The target is an HD-GYP domain-containing protein from Clostridium argentinense, possibly just one domain of it. The binding site is a largely helical surface with both hydrophobic and charged side chains, and the binder is a nanobody.

Target sequence: MNDIELHCIRVSYLAYNFAKYLNLAEREQFALKEAGALHDFGKLYIDRDILFKKETLNRNEIFIIKQHPILGYDVLKNIKIDSNVLRVILEHHERVDGSGYPNGLRNDEIFYMSKIISLCDSFDAMINIRCYKDKLTFIESMLEIENNLNHQFDEFYGLKFISFLKENKSKLIYM

Starting nanobody: EVQLVESGGGLVQAGGSLRLSCVASGIDISTQLLAWYRQPPGNERDWVATIFYDLTVYADSVKGRFTVSRDNAKNTLYLQMNSLEPEDTATYYCWDLFNAIWGQGTLVTVSS

Backbone model:
Amino acid sequence: MNDIELHCIRVSYLAYNFAKYLNLAEREQFALKEAGALHDFGKLYIDRDILFKKETLNRNEIFIIKQHPILGYDVLKNIKIDSNVLRVILEHHERVDGSGYPNGLRNDEIFYMSKIISLCDSFDAMINIRCYKDKLTFIESMLEIENNLNHQFDEFYGLKFISFLKENKSKLIYM
Amino acid sequence: EVQLVESGGGLVQAGGSLRLSCVASGIDISTQLLAWYRQPPGNERDWVATIFYDLTVYADSVKGRFTVSRDNAKNTLYLQMNSLEPEDTATYYCWDLFNAIWGQGTLVTVSS
Repeated sequence: MNDIELHCIRVSYLAYNFAKYLNLAEREQFALKEAGALHDFGKLYIDRDILFKKETLNRNEIFIIKQHPILGYDVLKNIKIDSNVLRVILEHHERVDGSGYPNGLRNDEIFYMSKIISLCDSFDAMINIRCYKDKLTFIESMLEIENNLNHQFDEFYGLKFISFLKENKSKLIYM
Repeated sequence: EVQLVESGGGLVQAGGSLRLSCVASGIDISTQLLAWYRQPPGNERDWVATIFYDLTVYADSVKGRFTVSRDNAKNTLYLQMNSLEPEDTATYYCWDLFNAIWGQGTLVTVSS
């Protein structure tokens, strides 16, 4: 099983269940499920030797990988998908302090579903993905999210996500 | 229940062609992100091609030789494989991303 495929499935699951936890409308729940599944679509257009490199990436290789939100947006914008999903694909690496990519958007410019996907994506990366330095425990990941409120993550959704993780730990560990 | 069932695999000589089918039930494939993967003997599962609406994307190793398509009326995904090489020998799987479901696979053996 490809690690990117499993990651997208887990983010889709996380986003769908978090949307239910937030009591979002069914349409919004489905949009977040789709956004989670599609957020990394642009990686299909990145050289696999770069994408799956085991060694430390150089600056140019990092820049190439950082293009996947733009690549995904550009190829999918002409497809009949939910415009909310398309926006999340573009924005899911934006950081609320403006240090993210591709556009350097700040909190009030980032779409709320993008804020949700950013949390789900980052959490899955912390506990599951091997290219992260050391995998974090469930508790360590919640502390990392908390420590990055108002820097990487929106405070409102970040605090809600921490509560969601605490209340759903047993289900999420078996993911 | 959502199911994907592959067929069309078999033994073929190098340079030959083969068409694989993946019949879906319990879902409407017209809005799904569908892909073909293959697992060579003793190796990991490798991505081959993706189709999403009219968008198709191919792995470099198969580009120009393989064509992914679908027939929405038959709820069926296809993989047309031309100019087959021994390195194409693998079990081929179809995949639906949104439903997170694999088919059982169909074996393709390309003899030299």

Residues are numbered sequentially along each chain, not by an antibody scheme. All structures and outcomes here are computed rather than measured, so real binding may differ. Each trial mutates the working design, the best nanobody so far.

In the starting nanobody's CDR2, Thr50 touches target Leu44, Phe52 touches target Leu38, Leu76 and Ile81, and Leu55 touches target Phe41 and Val75. Does Thr50→Val/Phe52→Glu/Leu55→Phe improve predicted attachment? No, it is far poorer, with no reliable placement on the target. Burying a charged glutamate among hydrophobic residues is a plausible cause, though the three effects cannot be separated.

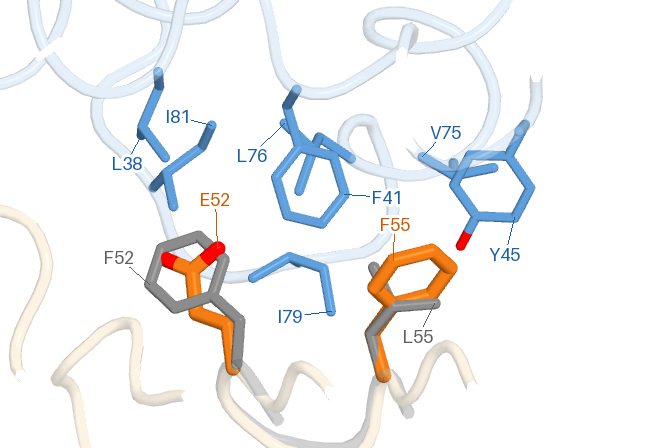
Phe52→Glu and Leu55→Phe overlaid on the earlier pose near target Leu38, Phe41 and Leu76, with old side chains gray, new ones orange and target residues blue. Here and below, any dashes link polar atoms that lie close in one sampled model; the description keeps to bonds found in a majority of the models.

Binder Val57 rests against target Tyr45. Following Val57→Met, how does the variant compare with the working design? It is predicted to bind far worse. No convincing pose emerges, perhaps because the longer, more flexible methionine fits poorly there.

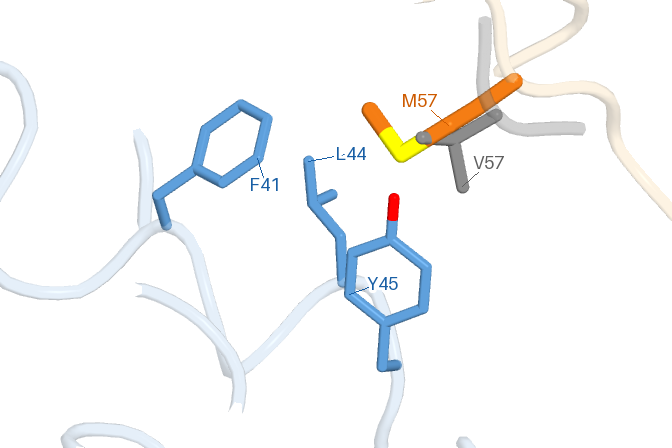
Val57→Met beside target Phe41, Leu44 and Tyr45.

Suppose the same contact with target Tyr45 is altered by Val57→Phe. Is that an upgrade? No, it is a predicted downgrade. The ring reaches target Phe41 and Leu44 as well as Tyr45, but binder Trp47 and Thr50 both lose Leu44. The added bulk seems to displace existing packing.

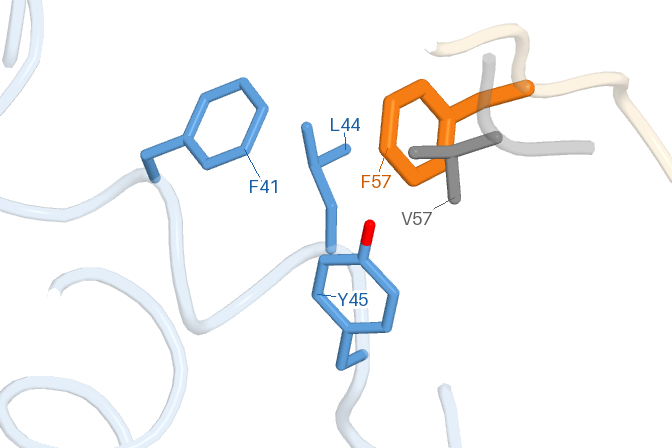
Val57→Phe with target Phe41, Leu44 and Tyr45.

Binder Leu33, in CDR1, lies against target Phe41. Is Leu33→Ile better, worse or the same? Much worse in the prediction, which finds no dependable pose. Isoleucine is just as hydrophobic but branches nearer the backbone, so shape probably matters here.

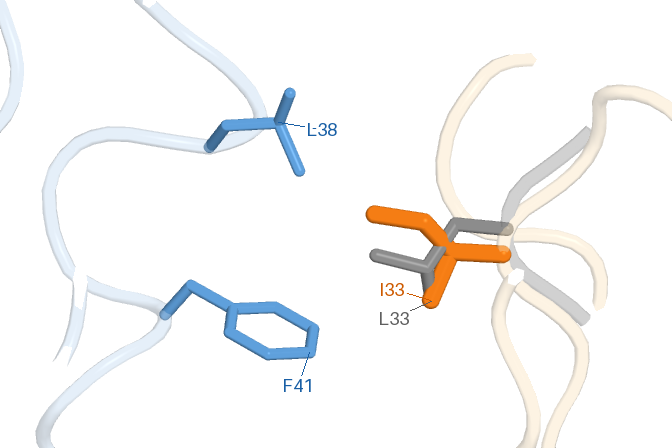
Leu33→Ile near target Leu38 and Phe41.

Binder Thr50 meets target Leu44, Phe52 sits among target Leu38, Leu76 and Ile81, and Phe98 in CDR3 covers target Ala37 and Leu38. What would you expect from Thr50→Val/Phe52→Ile/Phe98→Trp? Expect weaker binding. Val50 keeps its contact, but Ile52 now touches target Phe41, Leu76 and Ile79, and Trp98 shifts to target Lys33 and Glu34. Binder Leu33 and Leu55 both lose target Phe41. New polar contacts elsewhere apparently fail to repay the disturbed hydrophobic packing.

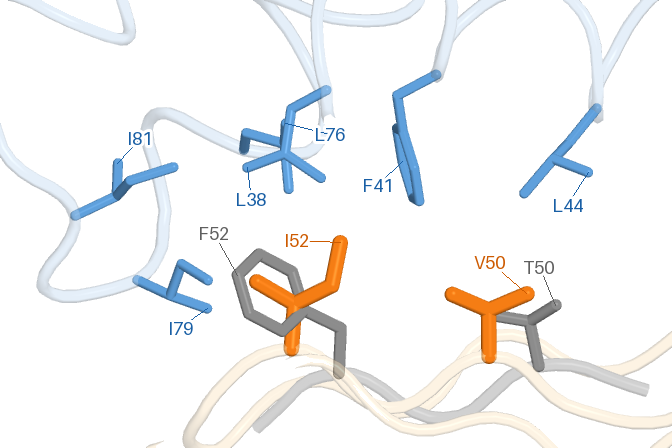
Phe52→Ile and Thr50→Val with target Leu38, Phe41, Leu44 and Leu76.

Next to binder Thr50 and Phe52, with those same contacts, Tyr53 touches target Ile79 and hydrogen-bonds to the backbone of target Lys80. Does the nanobody attach better after Thr50→Tyr/Phe52→Met/Tyr53→Glu? No, predicted attachment is much weaker and the pose is uncertain. Removing two adjacent rings from a hydrophobic patch may be responsible, but no mutation is isolated.

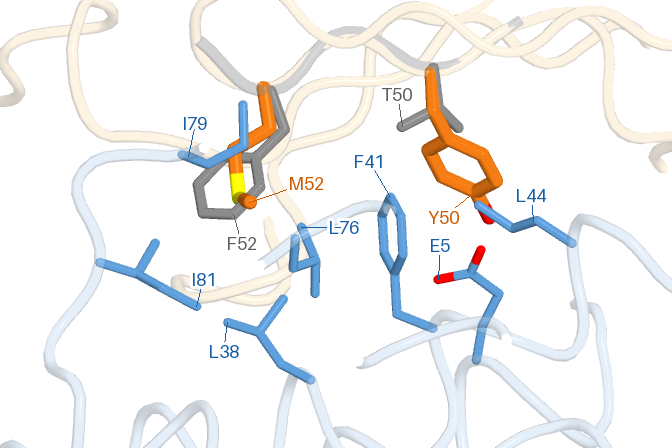
Phe52→Met and Thr50→Tyr overlaid on the earlier pose near target Leu38, Leu44 and Leu76.

Binder Asp54 only grazes target Ile79. How does Asp54→Asn compare with the working design? It is predicted to bind better and is carried forward. The contact remains marginal and does not explain the gain. Removing a charge beside a hydrophobic residue may help.

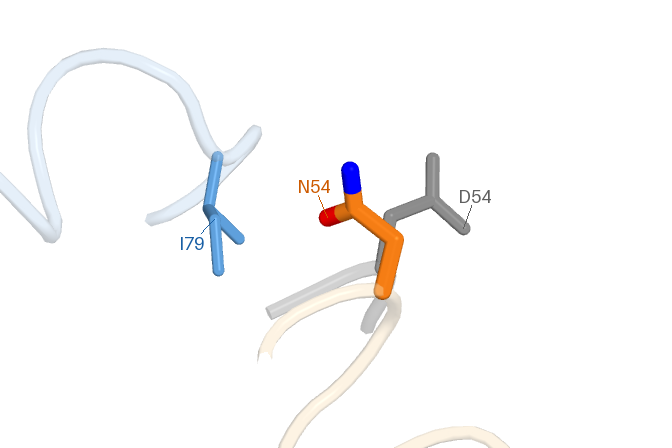
Asp54→Asn beside target Ile79.

Binder Phe52 still contacts target Leu38, Leu76 and Ile81. Would Phe52→Leu on its own be an upgrade? No, it is a large predicted downgrade. Leucine loses all three partners and touches only target Ile79, suggesting that a ring is needed to span this patch.

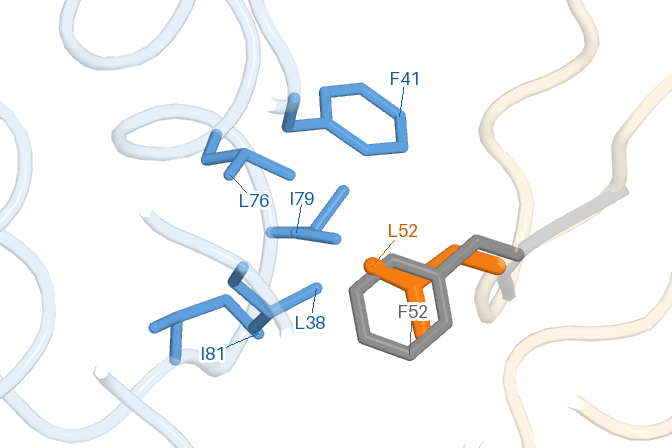
Phe52→Leu among target Leu38, Leu76, Ile79 and Ile81.

Binder Leu33 touches target Phe41, Asn54 brushes target Ile79, and Ala100 meets target Ile9. Is Leu33→Phe/Asn54→Asp/Ala100→Ile better, worse or the same? Far worse, by prediction, and without a credible pose. It reverses the earlier gain at 54 and enlarges two contact residues, which may crowd the interface.

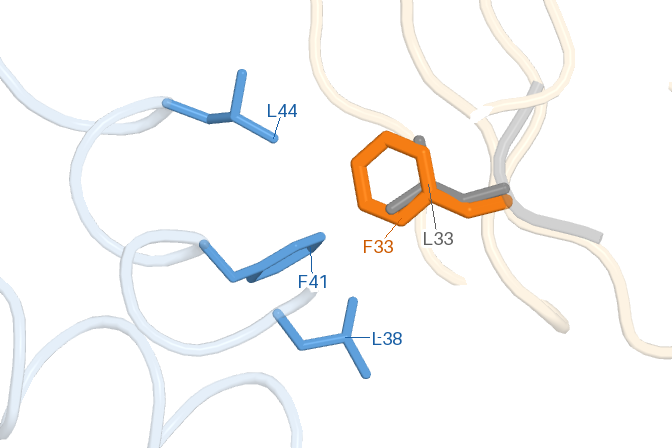
Leu33→Phe near target Leu38, Phe41 and Leu44.

In CDR3, Trp95 contacts target Glu5 and Ile9, Leu97 contacts target Ala37, and Ala100 contacts target Ile9. What should Trp95→Ile/Leu97→Ile/Ala100→Gly do? Expect stronger binding, and all three mutations join the working design. Ile95 keeps target Ile9, Ile97 turns to target Glu5 and Ile9, and Gly100 makes little contact. Binder Leu33 also gains target Leu38. A slimmer loop may settle more easily, though the credit belongs to the set.

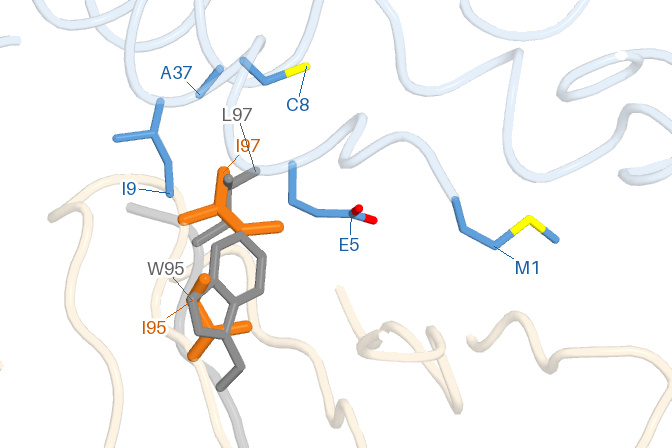
Leu97→Ile and Trp95→Ile with target Glu5, Ile9 and Ala37.

Binder Thr50 lies against target Leu44. Does Thr50→Tyr alone make the nanobody attach better? No, predicted attachment is about as before, so threonine stays. Tyrosine keeps the same partner while other contacts trade off: binder Asp46 gains a salt bridge to target Arg48, and binder Trp47 loses that residue. There seems to be room here, but little reward for filling it.

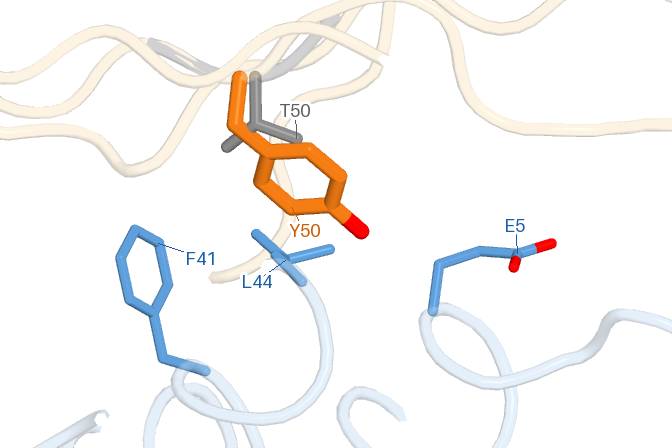
Thr50→Tyr near target Glu5, Phe41 and Leu44.

The ring of binder Phe52 spans target Leu38, Leu76 and Ile81. Following Phe52→Tyr, how does the variant compare? It is predicted to bind better and becomes the working design. All three contacts survive, and tyrosine adds a hydrogen bond to target Glu34. The likely benefit is a polar link gained without giving up the ring.

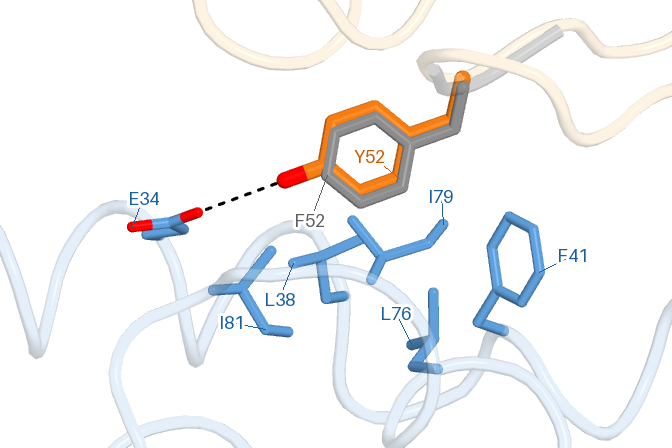
Phe52→Tyr with target Glu34, Leu38, Leu76 and Ile81.

Binder Ile97 touches target Glu5 and Ile9. Suppose Ile97→Leu is swapped in: is that an upgrade? No, the prediction is more of a wash, and isoleucine stays. Leucine keeps only Glu5, with small gains and losses elsewhere. The earlier CDR3 improvement therefore probably does not depend on isoleucine here.

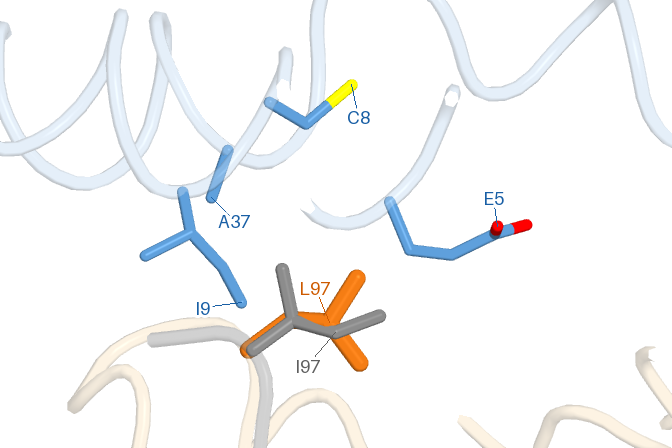
Ile97→Leu near target Glu5, Cys8, Ile9 and Ala37.

Starting again from binder Ile97 against target Glu5 and Ile9, is Ile97→Phe better, worse or the same? Better in the prediction, and it is kept. The ring contacts target Glu5 and Cys8. Glu5 exchanges a hydrogen bond with binder Tyr37 for a salt bridge with binder Arg45, and binder Tyr53 gains target Ile81. Both the broader side chain and the new charge pairing may contribute.

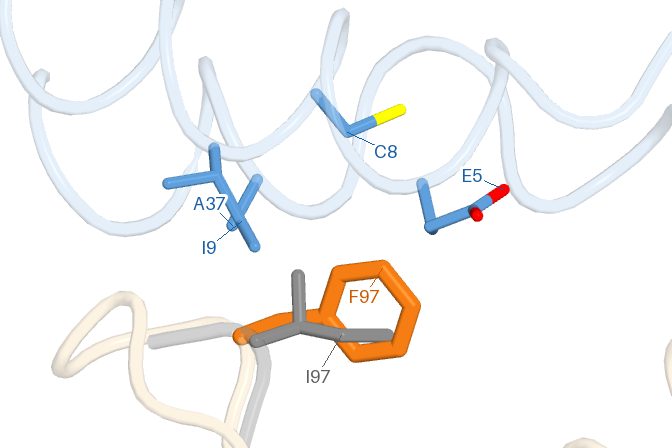
Ile97→Phe with target Glu5, Cys8, Ile9 and Ala37.

Binder Leu55 now nestles against target Phe41, Val75 and Ile79. What would you expect from Leu55→Trp? Expect much weaker binding, with no trustworthy pose. The double ring is probably too large for a space that leucine already fills.

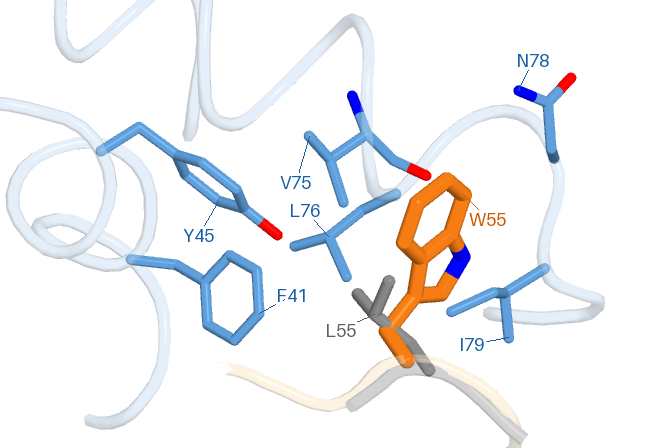
Leu55→Trp among target Phe41, Val75 and Ile79.

Binder Leu33 now touches target Ala37, Leu38 and Phe41, Tyr52 covers target Leu38, Leu76 and Ile81, and Gly100 skims target Ile9. Does Leu33→Tyr/Tyr52→Gly/Gly100→Asn improve attachment? No, it is predicted to be far poorer, and the placement is unreliable. Losing the ring at 52 is a likely cause, given leucine's effect there, but the other mutations may add to it.

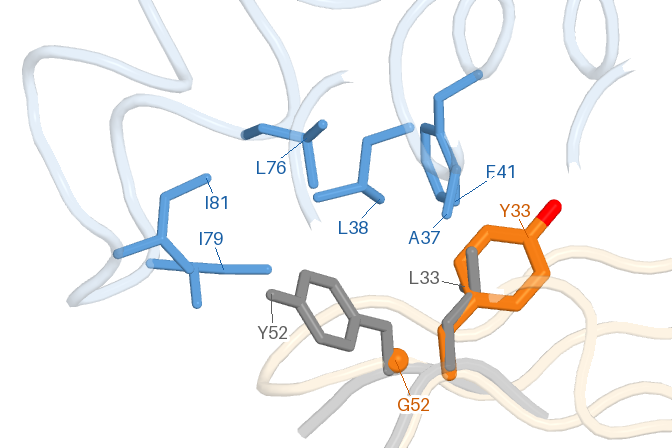
Leu33→Tyr and Tyr52→Gly overlaid on the earlier pose near target Leu38, Phe41 and Leu76.

Binder Val57 still rests on target Tyr45. How does Val57→Leu compare with the working design? It is predicted to bind worse, so valine stays. Like phenylalanine, leucine adds contacts with target Phe41 and Leu44 to no benefit. All three replacements are larger than valine, which suggests a size limit.

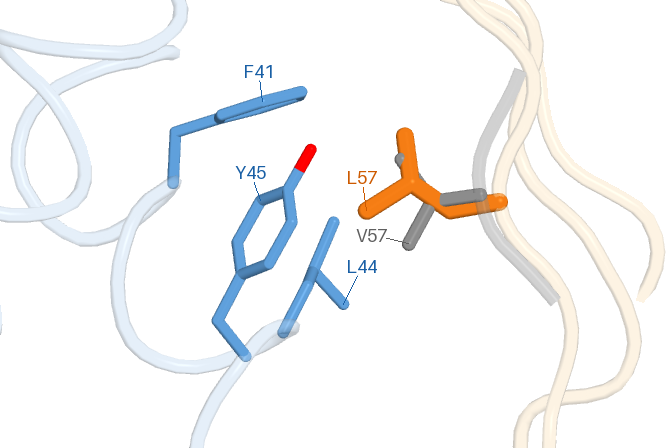
Val57→Leu beside target Phe41, Leu44 and Tyr45.

The best design overall carries Phe52→Tyr/Asp54→Asn/Trp95→Ile/Leu97→Phe/Ala100→Gly. It is predicted to bind far better than the start, with a confidently modelled interface.

Final nanobody: EVQLVESGGGLVQAGGSLRLSCVASGIDISTQLLAWYRQPPGNERDWVATIYYNLTVYADSVKGRFTVSRDNAKNTLYLQMNSLEPEDTATYYCIDFFNGIWGQGTLVTVSS

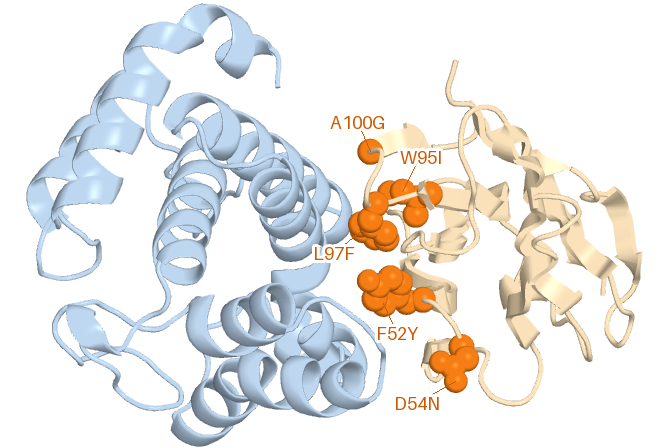
The final complex, with the target pale blue, the binder pale orange and side chains that differ from the start as orange spheres.

Against this target, the predictions favor closely fitted hydrophobic packing. Binder position 52 needs an aromatic ring across target Leu38, Leu76 and Ile81. Tyrosine does best, although its hydrogen bond to target Glu34 is absent from the final model. Around target Phe41 and Tyr45, the preference is for leucine at binder positions 33 and 55 and valine at 57. Neutral asparagine beats aspartate at 54, while 50 accepts threonine or tyrosine.

At target Glu5, Cys8 and Ile9, the predictions favor phenylalanine at binder position 97, in a loop slimmed at 95 and 100, with binder Arg45 pairing with Glu5. Binder Trp47, Tyr53 and Phe98 supply further packing, though none is tested alone. Avoid removing the ring at 52, putting isoleucine at 33 or adding bulk at 55 or 57, even when a larger side chain touches more of the target.